Target, LD46221p from Acalyptratae: MESNSSEMEGNGGKIAETAPTNDSSPSLNILCAICNEFFRANDIIFSTSRCGHVFHKDCLTRWLNRSRTCPQCRDPCDRRRVHRLYLNFAEAPEFDDTELPKVAMDWVPIDLDRDSLPDAHLPPEGAVQCGTNEDGLPTYVARGYYHDDLLPAPYVPEKKAAFGSHSCSARTLTDDVEILVLNDCDYKWVPGQHGTYPRDALNTGYSELGEVTYTGRGLYQGILRLGKVHPSHKVMYIPHHGQEVSVNTYEVLVVTPRDQADR

Starting binder, a nanobody: EVQLVESGGGLVQTGDSLRLSCAASGSILSRNTMAWFRQAPGKQRELVARVRPTGRVYYADFAKVRFTISRDTAKQTVYLQMSSLRPEDTAVYYCAVFTTRSFYWGQGTQVTVSS

Here is the predicted structure of the unmutated complex.
């Protein structure tokens, strides 16, 4: 696992192991500043030769067709002053062959079929626990497909289901449910009200109309609940006892790259 | 920025077939759910079909019989094959991608079905 980065000269005191051991390492959680998406193993990644900022090939190509500057720092750049990066994602050693390179953030499908393995419904490592349902059972940030929608929805492991607000009802979701898993990125909850959301909110789902819906949390009857922020309806919906209820004030989930500096 | 470019729209007659194409940037198709939406004049936008990275498809009720979504990952293109077109299928058709963090739209392509 060797990047060509000269920044790998960590100076934290003790010398780390130099052998290629089975020690886990943090995942690389770098965003393309143009599309705001994490890099994946099969992405074609370009760097600007002068300032060294990184982008997806297609993103940078489109930008440089219109501008002669780095998209991130505005340093002079053109198509002849870029080069491709080849990132090596480490494979787990053979004695720890179950450890794969981790992505910084992913929506991980969860298998809720009744014939599944006994632990298939348990939240994976890195799942985001927040609040409870109406019965006090822990909930996790998730989403699920329901007809034409992709619904931001709390997942309740105890019930082996997610519960999505749709058309005045809490819909029980047991097929096509995905749990948010964060490895080596930070998250925060940003205040919102009456359908508002921060510009950098995680785009969790969409309505049948193609409107983006967001993961929110808010108090309902004194209990912290996960829900769906629906901007055009100016509320956050919460599944509650088979129905959807709404709140006007809430917080919206924002996921950011882990800030190792003072960013 | 993710870029999606639709093509293949046009004016056709009732009963005709038409194939829409959406060219996607990078390796978008292999990693993300792709969808077609449409917006008829005076109406709200609605889902037509989606395909997940696994290849699993979903169709809105009006599209189940007459429309087929497919993809060609080598060309990074998603298709919507529409058959037995009717005047109520007249709309702007949008390609969309739902990535891990964001939702992106194409510019749309007009389909007009004359009686």
């Amino acid at each position: 696992m060797e990047s060509n980065s000269s920044e790998m000269e960590g100076n934290g005191g003790k010398i780390a192991e130099t052998a290629p051991t089975n020690d886990s390492s943090p995942s690389l959680n770098i965003l393309c500043a143009i599309c705001n998406e994490f890099f994946r193993a099969n992405d074609i990644i370009f760097s600007t030769s002068r300032c060294g900022h990184v982008f997806h090939k297609d993103c940078l190509t489109r930008w440089l067709n219109r501008s002669r500057t780095c998209p991130q720092c505005r340093d002079p750049c053109d198509r002849r002053r870029v080069h491709r990066l080849y990132l090596n994602f480490a494979e787990a050693p053979e004695f720890d062959d179950t450890e794969l390179p981790k992505v910084a953030m992913d929506w991980v499908p969860i298998d809720l079929d009744r014939d599944s393995l006994p632990d298939a419904h348990l939240p994976p490592e890195g799942a985001v626990q927040c609040g409870t349902n109406e019965d006090g059972l822990p909930t996790y940030v998730a989403r699920g497909y329901y007809h034409d929608d992709l619904l931001p929805a709390p997942y309740v492991p105890e019930k082996k289901a997610a519960f999505g607000s749709h058309s005045c009802s809490a819909r029980t979701l047991t097929d096509d449910v995905e749990i948010l898993v964060l490895n080596d990125c930070d998250y925060k909850w940003v205040p919102g009200q009456h359908g508002t959301y921060p510009r950098d909110a995680l785009n969790t789902g969409y309505s049948e109309l193609g409107e983006v819906t967001y993961t929110g949390r808010g108090l309902y009857q004194g209990i912290l609940r996960l829900g769906k922020v629906h901007p055009s309806h100016k509320v956050m919906y919460i599944p509650h006892h088979g129905q959807e209820v709404s709140v006007n004030t809430y917080e919206v989930l924002v996921v950011t790259p882990r800030d190792q500096a003072d960013r | 920025e993710v870029q999606l470019v639709e093509s293949g729209g046009g004016l056709v007659q009732t009963g005709d077939s038409l194939r829409l194409s959406c060219a996607a940037s990078g390796s978008i198709l292999s990693r993300n759910t792709m969808a077609w939406f449409r917006q008829a004049p005076g109406k709200q936008r609605e889902l037509v079909a989606r395909v997940r990275p696994t290849g699993r498809v979903y169709y809105a009720d009006f599209a189940k019989v007459r429309f087929t979504i497919s993809r060609d990952t080598a060309k990074q293109t998603v298709y919507l094959q529409m058959s037995s077109l009717r005047p109520e299928d007249t709309a702007v058709y949008y390609c969309a991608v739902f990535t891990t963090r964001s939702f992106y739209w194409g510019q749309g392509t007009q389909v007009t079905v004359s009686s």

The nanobody sat on strands carrying the target's M105, W107, Y145 and Y206, and on loops carrying the acidic D148, D175 and D176. Numbering runs sequentially along each chain, without an antibody scheme. All structures and binding effects here were computed and would need confirming by experiment.

## Round 1: G26F+R56K

Introduced into this binder, G26F+R56K was predicted to be neutral for binding. In CDR1, F26 lost glycine's backbone hydrogen bond to target D58. In CDR2, K56 kept a salt bridge to target D176 but not D175. The pose shifted and binder R52 gained a bridge to target E178, perhaps compensating. The starting design stayed.

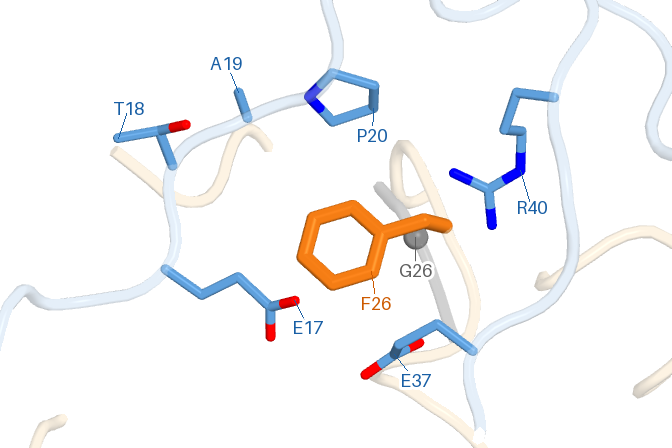
G26F near target E37 and R40, with the old side chain gray, the new one orange and target residues blue. These views use one predicted model apiece and draw its polar contacts as dashes; the discussion ignores those that don't recur across predictions.

## Round 2: G26K+F103H

In this model, G26K+F103H appeared to leave the binder worse at binding. K26 made no lasting contact. In CDR3, H103 still touched target Y206 and V212, but lost the contact with G210 and the backbone bond to N203. Binder T100 and R101 lost backbone bonds too, suggesting that polar histidine seated the loop less well. Neither mutation was kept.

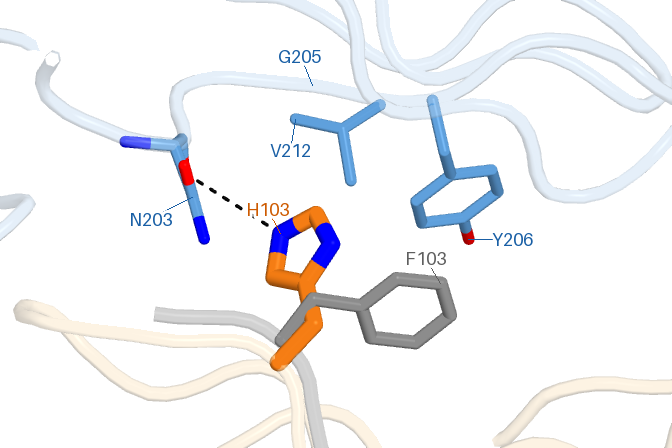
F103H beside target N203, Y206 and V212.

## Round 3: R50K+F103N

The takeaway for R50K+F103N: predicted binding deteriorated sharply, and the pair was dropped. No reliable pose emerged. R50 in CDR2 had rested against target Y145 and hydrogen-bonded to H147's backbone. Lysine lacks arginine's flat tip and asparagine lacks phenylalanine's ring, so either could have been responsible.

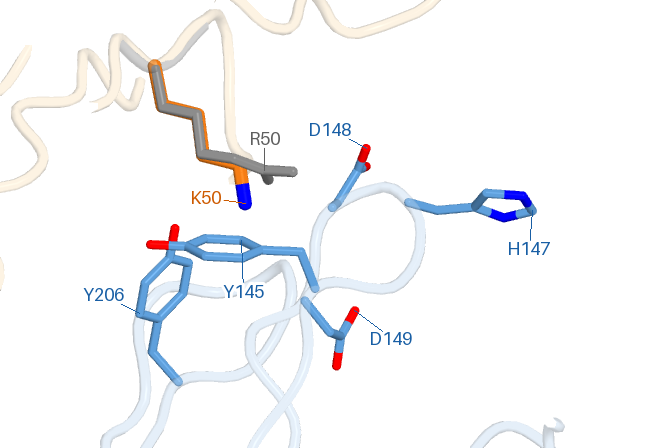
R50K near target Y145 and H147, overlaid on the earlier pose.

## Round 4: T100R

What T100R did to predicted binding, relative to the best design so far, was reduce it greatly. In CDR3, threonine had touched target M105 and hydrogen-bonded to R40 and W107. The variant could not be placed confidently and was discarded. A long, charged side chain may not fit there.

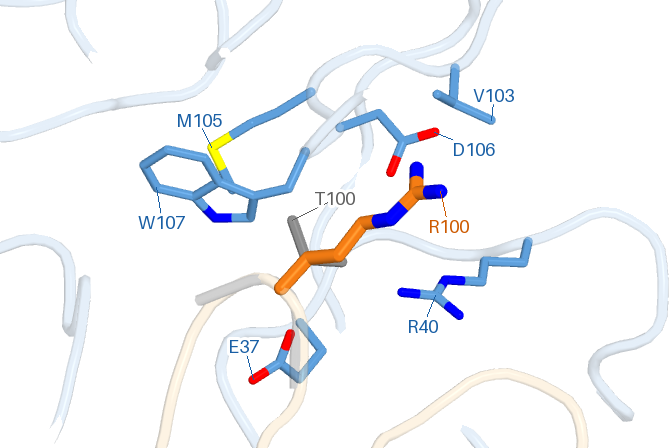
T100R near target R40, M105 and W107, overlaid on the earlier pose.

## Round 5: T100P+S102R

Introduced together, T100P+S102R was a predicted improvement and became the best design so far. P100 kept the M105 contact and the backbone bond to W107, though not the bond to R40. R102 lost serine's backbone bond to target E37 and only grazed R199, D200 and N203. As the pose shifted, binder F103 gained contact with target T204. Compact, rigid proline may have steadied CDR3, but neither mutation was tested alone.

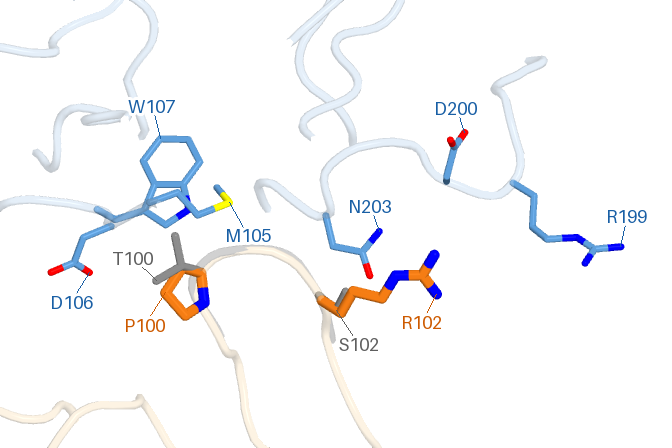
T100P+S102R with target M105, W107, R199, D200 and N203.

## Round 6: R31K+F103I

In this model, R31K+F103I left the binder much worse at binding, and was rejected. There was no dependable pose. R31 in CDR1 had merely brushed target V103, whereas F103 had lain across N203 through Y206 and V212. That points toward F103I: branched isoleucine may be a poor substitute for a flat ring.

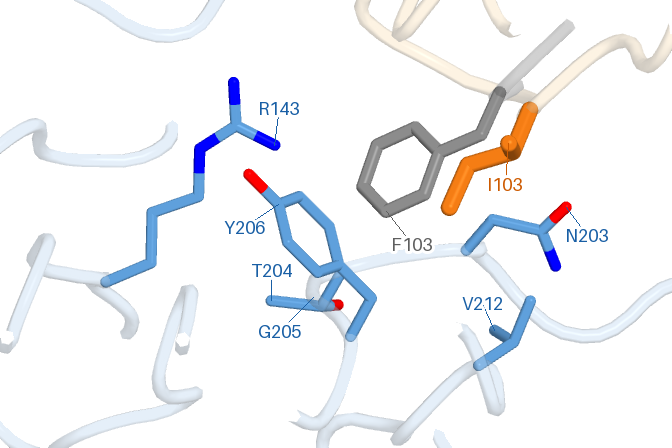
F103I among target N203, T204, G205, Y206 and V212.

## Round 7: R50W+R102S

For R50W+R102S, the takeaway was weaker predicted binding, so both were set aside. W50 still leaned on target Y145 but lost arginine's hydrogen bonds to H147 and Y206. Position 102 made only glancing contact either way, making those lost bonds the likelier cause.

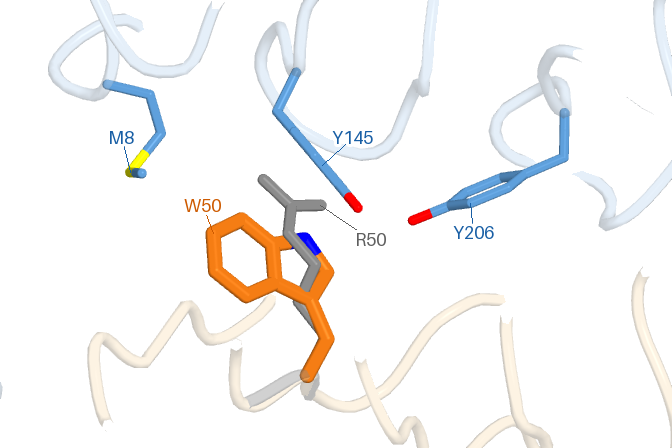
R50W beside target Y145 and Y206.

## Round 8: T33P+F98R

What T33P+F98R did to predicted binding was cut it severely. T33 in CDR1 had hydrogen-bonded to target Y145, and F98 in CDR3 had pressed against Y206. Proline removes a hydroxyl and constrains the backbone, while arginine adds positive charge near binder R50. Without a trustworthy pose, their effects could not be separated. Both were dropped.

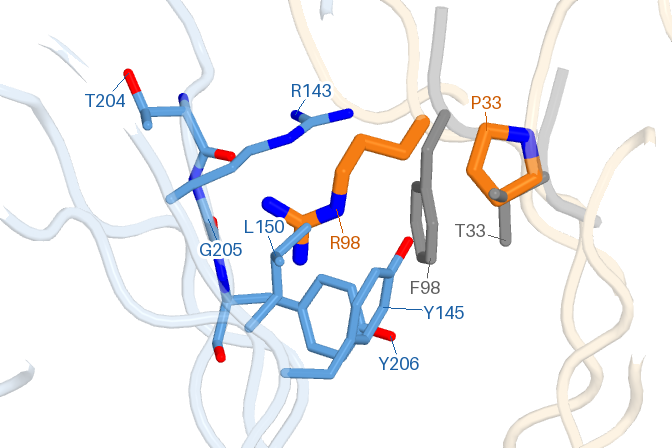
T33P+F98R near target Y145 and Y206, overlaid on the earlier pose.

## Round 9: Y58W

Introduced into CDR2, Y58W was a predicted setback. Tryptophan still lay against target H147 and D148 but lost the hydrogen bonds to D148's side chain and backbone. Tyrosine's hydroxyl apparently mattered more than a larger ring, and Y58 stayed.

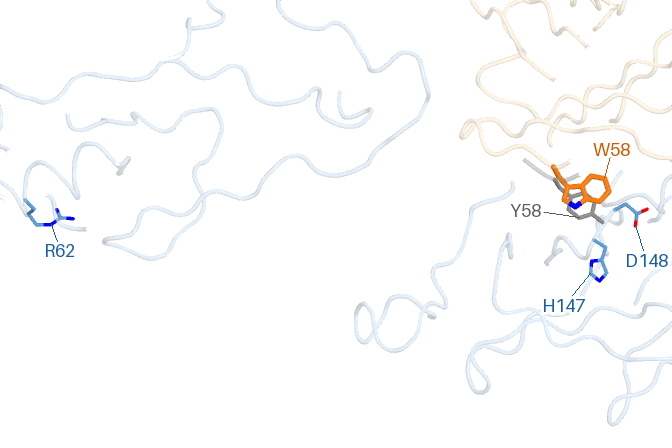
Y58W beside target H147 and D148.

## Round 10: M34V+P53R

In this model, M34V+P53R made the binder better at binding, and both were carried forward. Position 34 in CDR1 had no stable target contact before or after. P53 in CDR2 had none either, but R53 formed a salt bridge with target D106 and a hydrogen bond to W107's backbone. That new polar attachment probably helped, although V34 may have contributed indirectly.

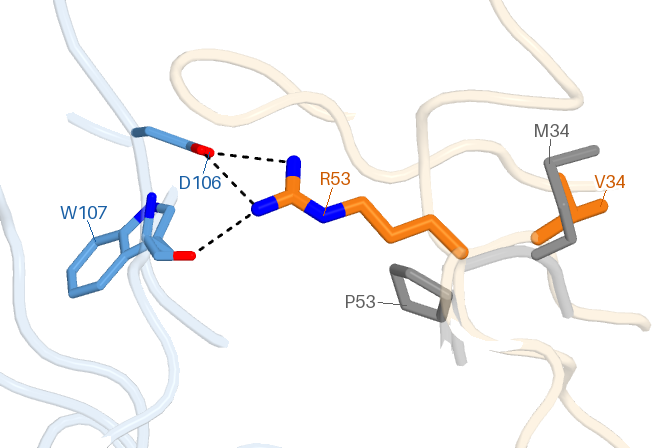
M34V+P53R with target D106 and W107.

## Round 11: R53P+R56K

The takeaway for R53P+R56K: predicted binding declined, and neither was kept. P53 gave up the bonds to target D106 and W107, K56 lost D175, and binder R52 lost its bridge to target E178. Since R56K had been tolerated in round 1's pair, losing R53 was the likelier cause.

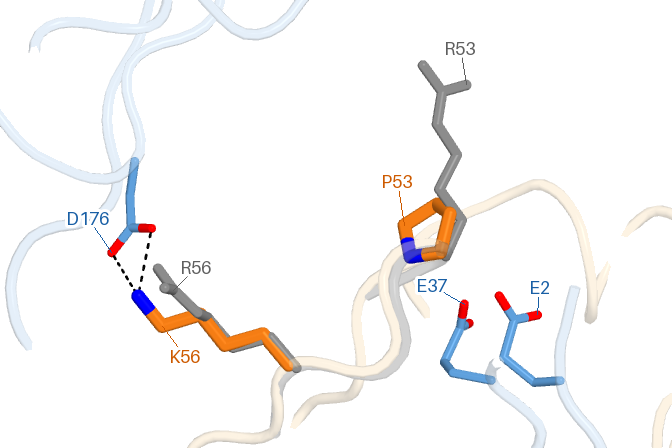
R53P+R56K with target D176 among the residues drawn.

## Round 12: F98E

What F98E did to predicted binding was improve it, giving a new best design so far. Phenylalanine had simply rested on target Y206. Glutamate touched both Y145 and Y206 and hydrogen-bonded to each, while binder R50 gained a bond to target D148's backbone. A carboxylate accepts hydrogen bonds well from tyrosine hydroxyls, which could explain its advantage over the ring and its contrast with round 8's arginine.

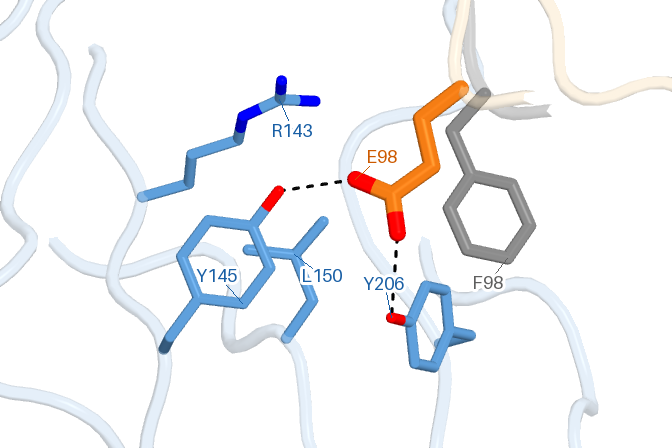
F98E with target R143, Y145, L150 and Y206.

## Round 13: R53K+R101L

Introduced into this binder, R53K+R101L was a neutral change for predicted binding and was not adopted. K53 preserved the bonds to target D106 and W107. In CDR3, L101 traded a hydrogen bond to target V255 for nonpolar contact with it, keeping M105, P257 and the backbone bond to N203. Position 101 seemed not to need its charge.

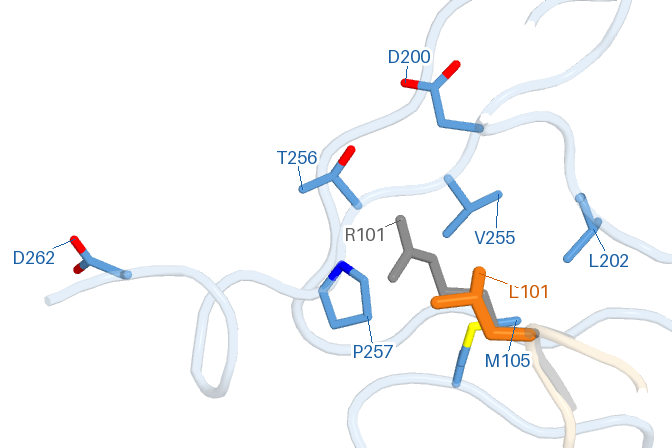
R101L near target M105, V255 and P257.

## Round 14: Y104H

In this model, Y104H left the binder no better or worse at binding. The pose moved, but neither residue at this CDR3 position held a lasting target contact, so Y104 remained.

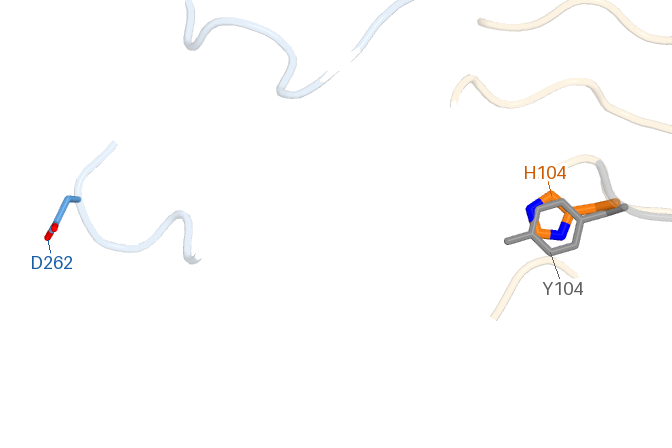
Y104H with target D262.

## What this target wants

The best design overall came from round 12 and carried M34V+P53R+F98E+T100P+S102R. It was predicted to bind far better than the start, with a confidently modelled interface.

Final sequence: EVQLVESGGGLVQTGDSLRLSCAASGSILSRNTVAWFRQAPGKQRELVARVRRTGRVYYADFAKVRFTISRDTAKQTVYLQMSSLRPEDTAVYYCAVETPRRFYWGQGTQVTVSS

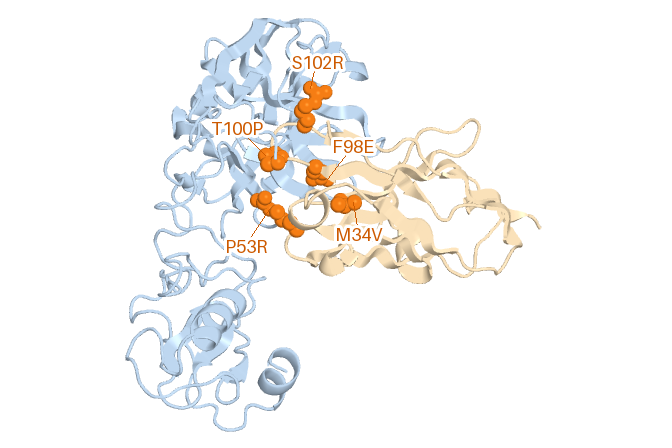
The final complex, with the target pale blue, the binder pale orange and side chains that differ from the start as orange spheres.

In CDR2, the predictions favored positive side chains facing the target's aspartates: arginine or lysine at 53 for D106, R52 for D176, and R56 for D175 and D176. They also favored R50 and Y58, which combined close packing with hydrogen bonds around target Y145, H147 and D148.

In CDR3, they favored glutamate at 98 for target Y145 and Y206, compact proline at 100 against M105 (introduced alongside R102), and phenylalanine at 103 across N203 through Y206. Position 101 accepted arginine or leucine. Framework F37, Q44, R45, L47 and W105 completed the interface, mostly along target Y206 to G210.

The predictions argued against arginine at 100 and tryptophan at 58. Replacing R50 or F103, returning 53 to proline, and combining P33 with R98 also looked unfavorable, though that evidence came only from paired mutations.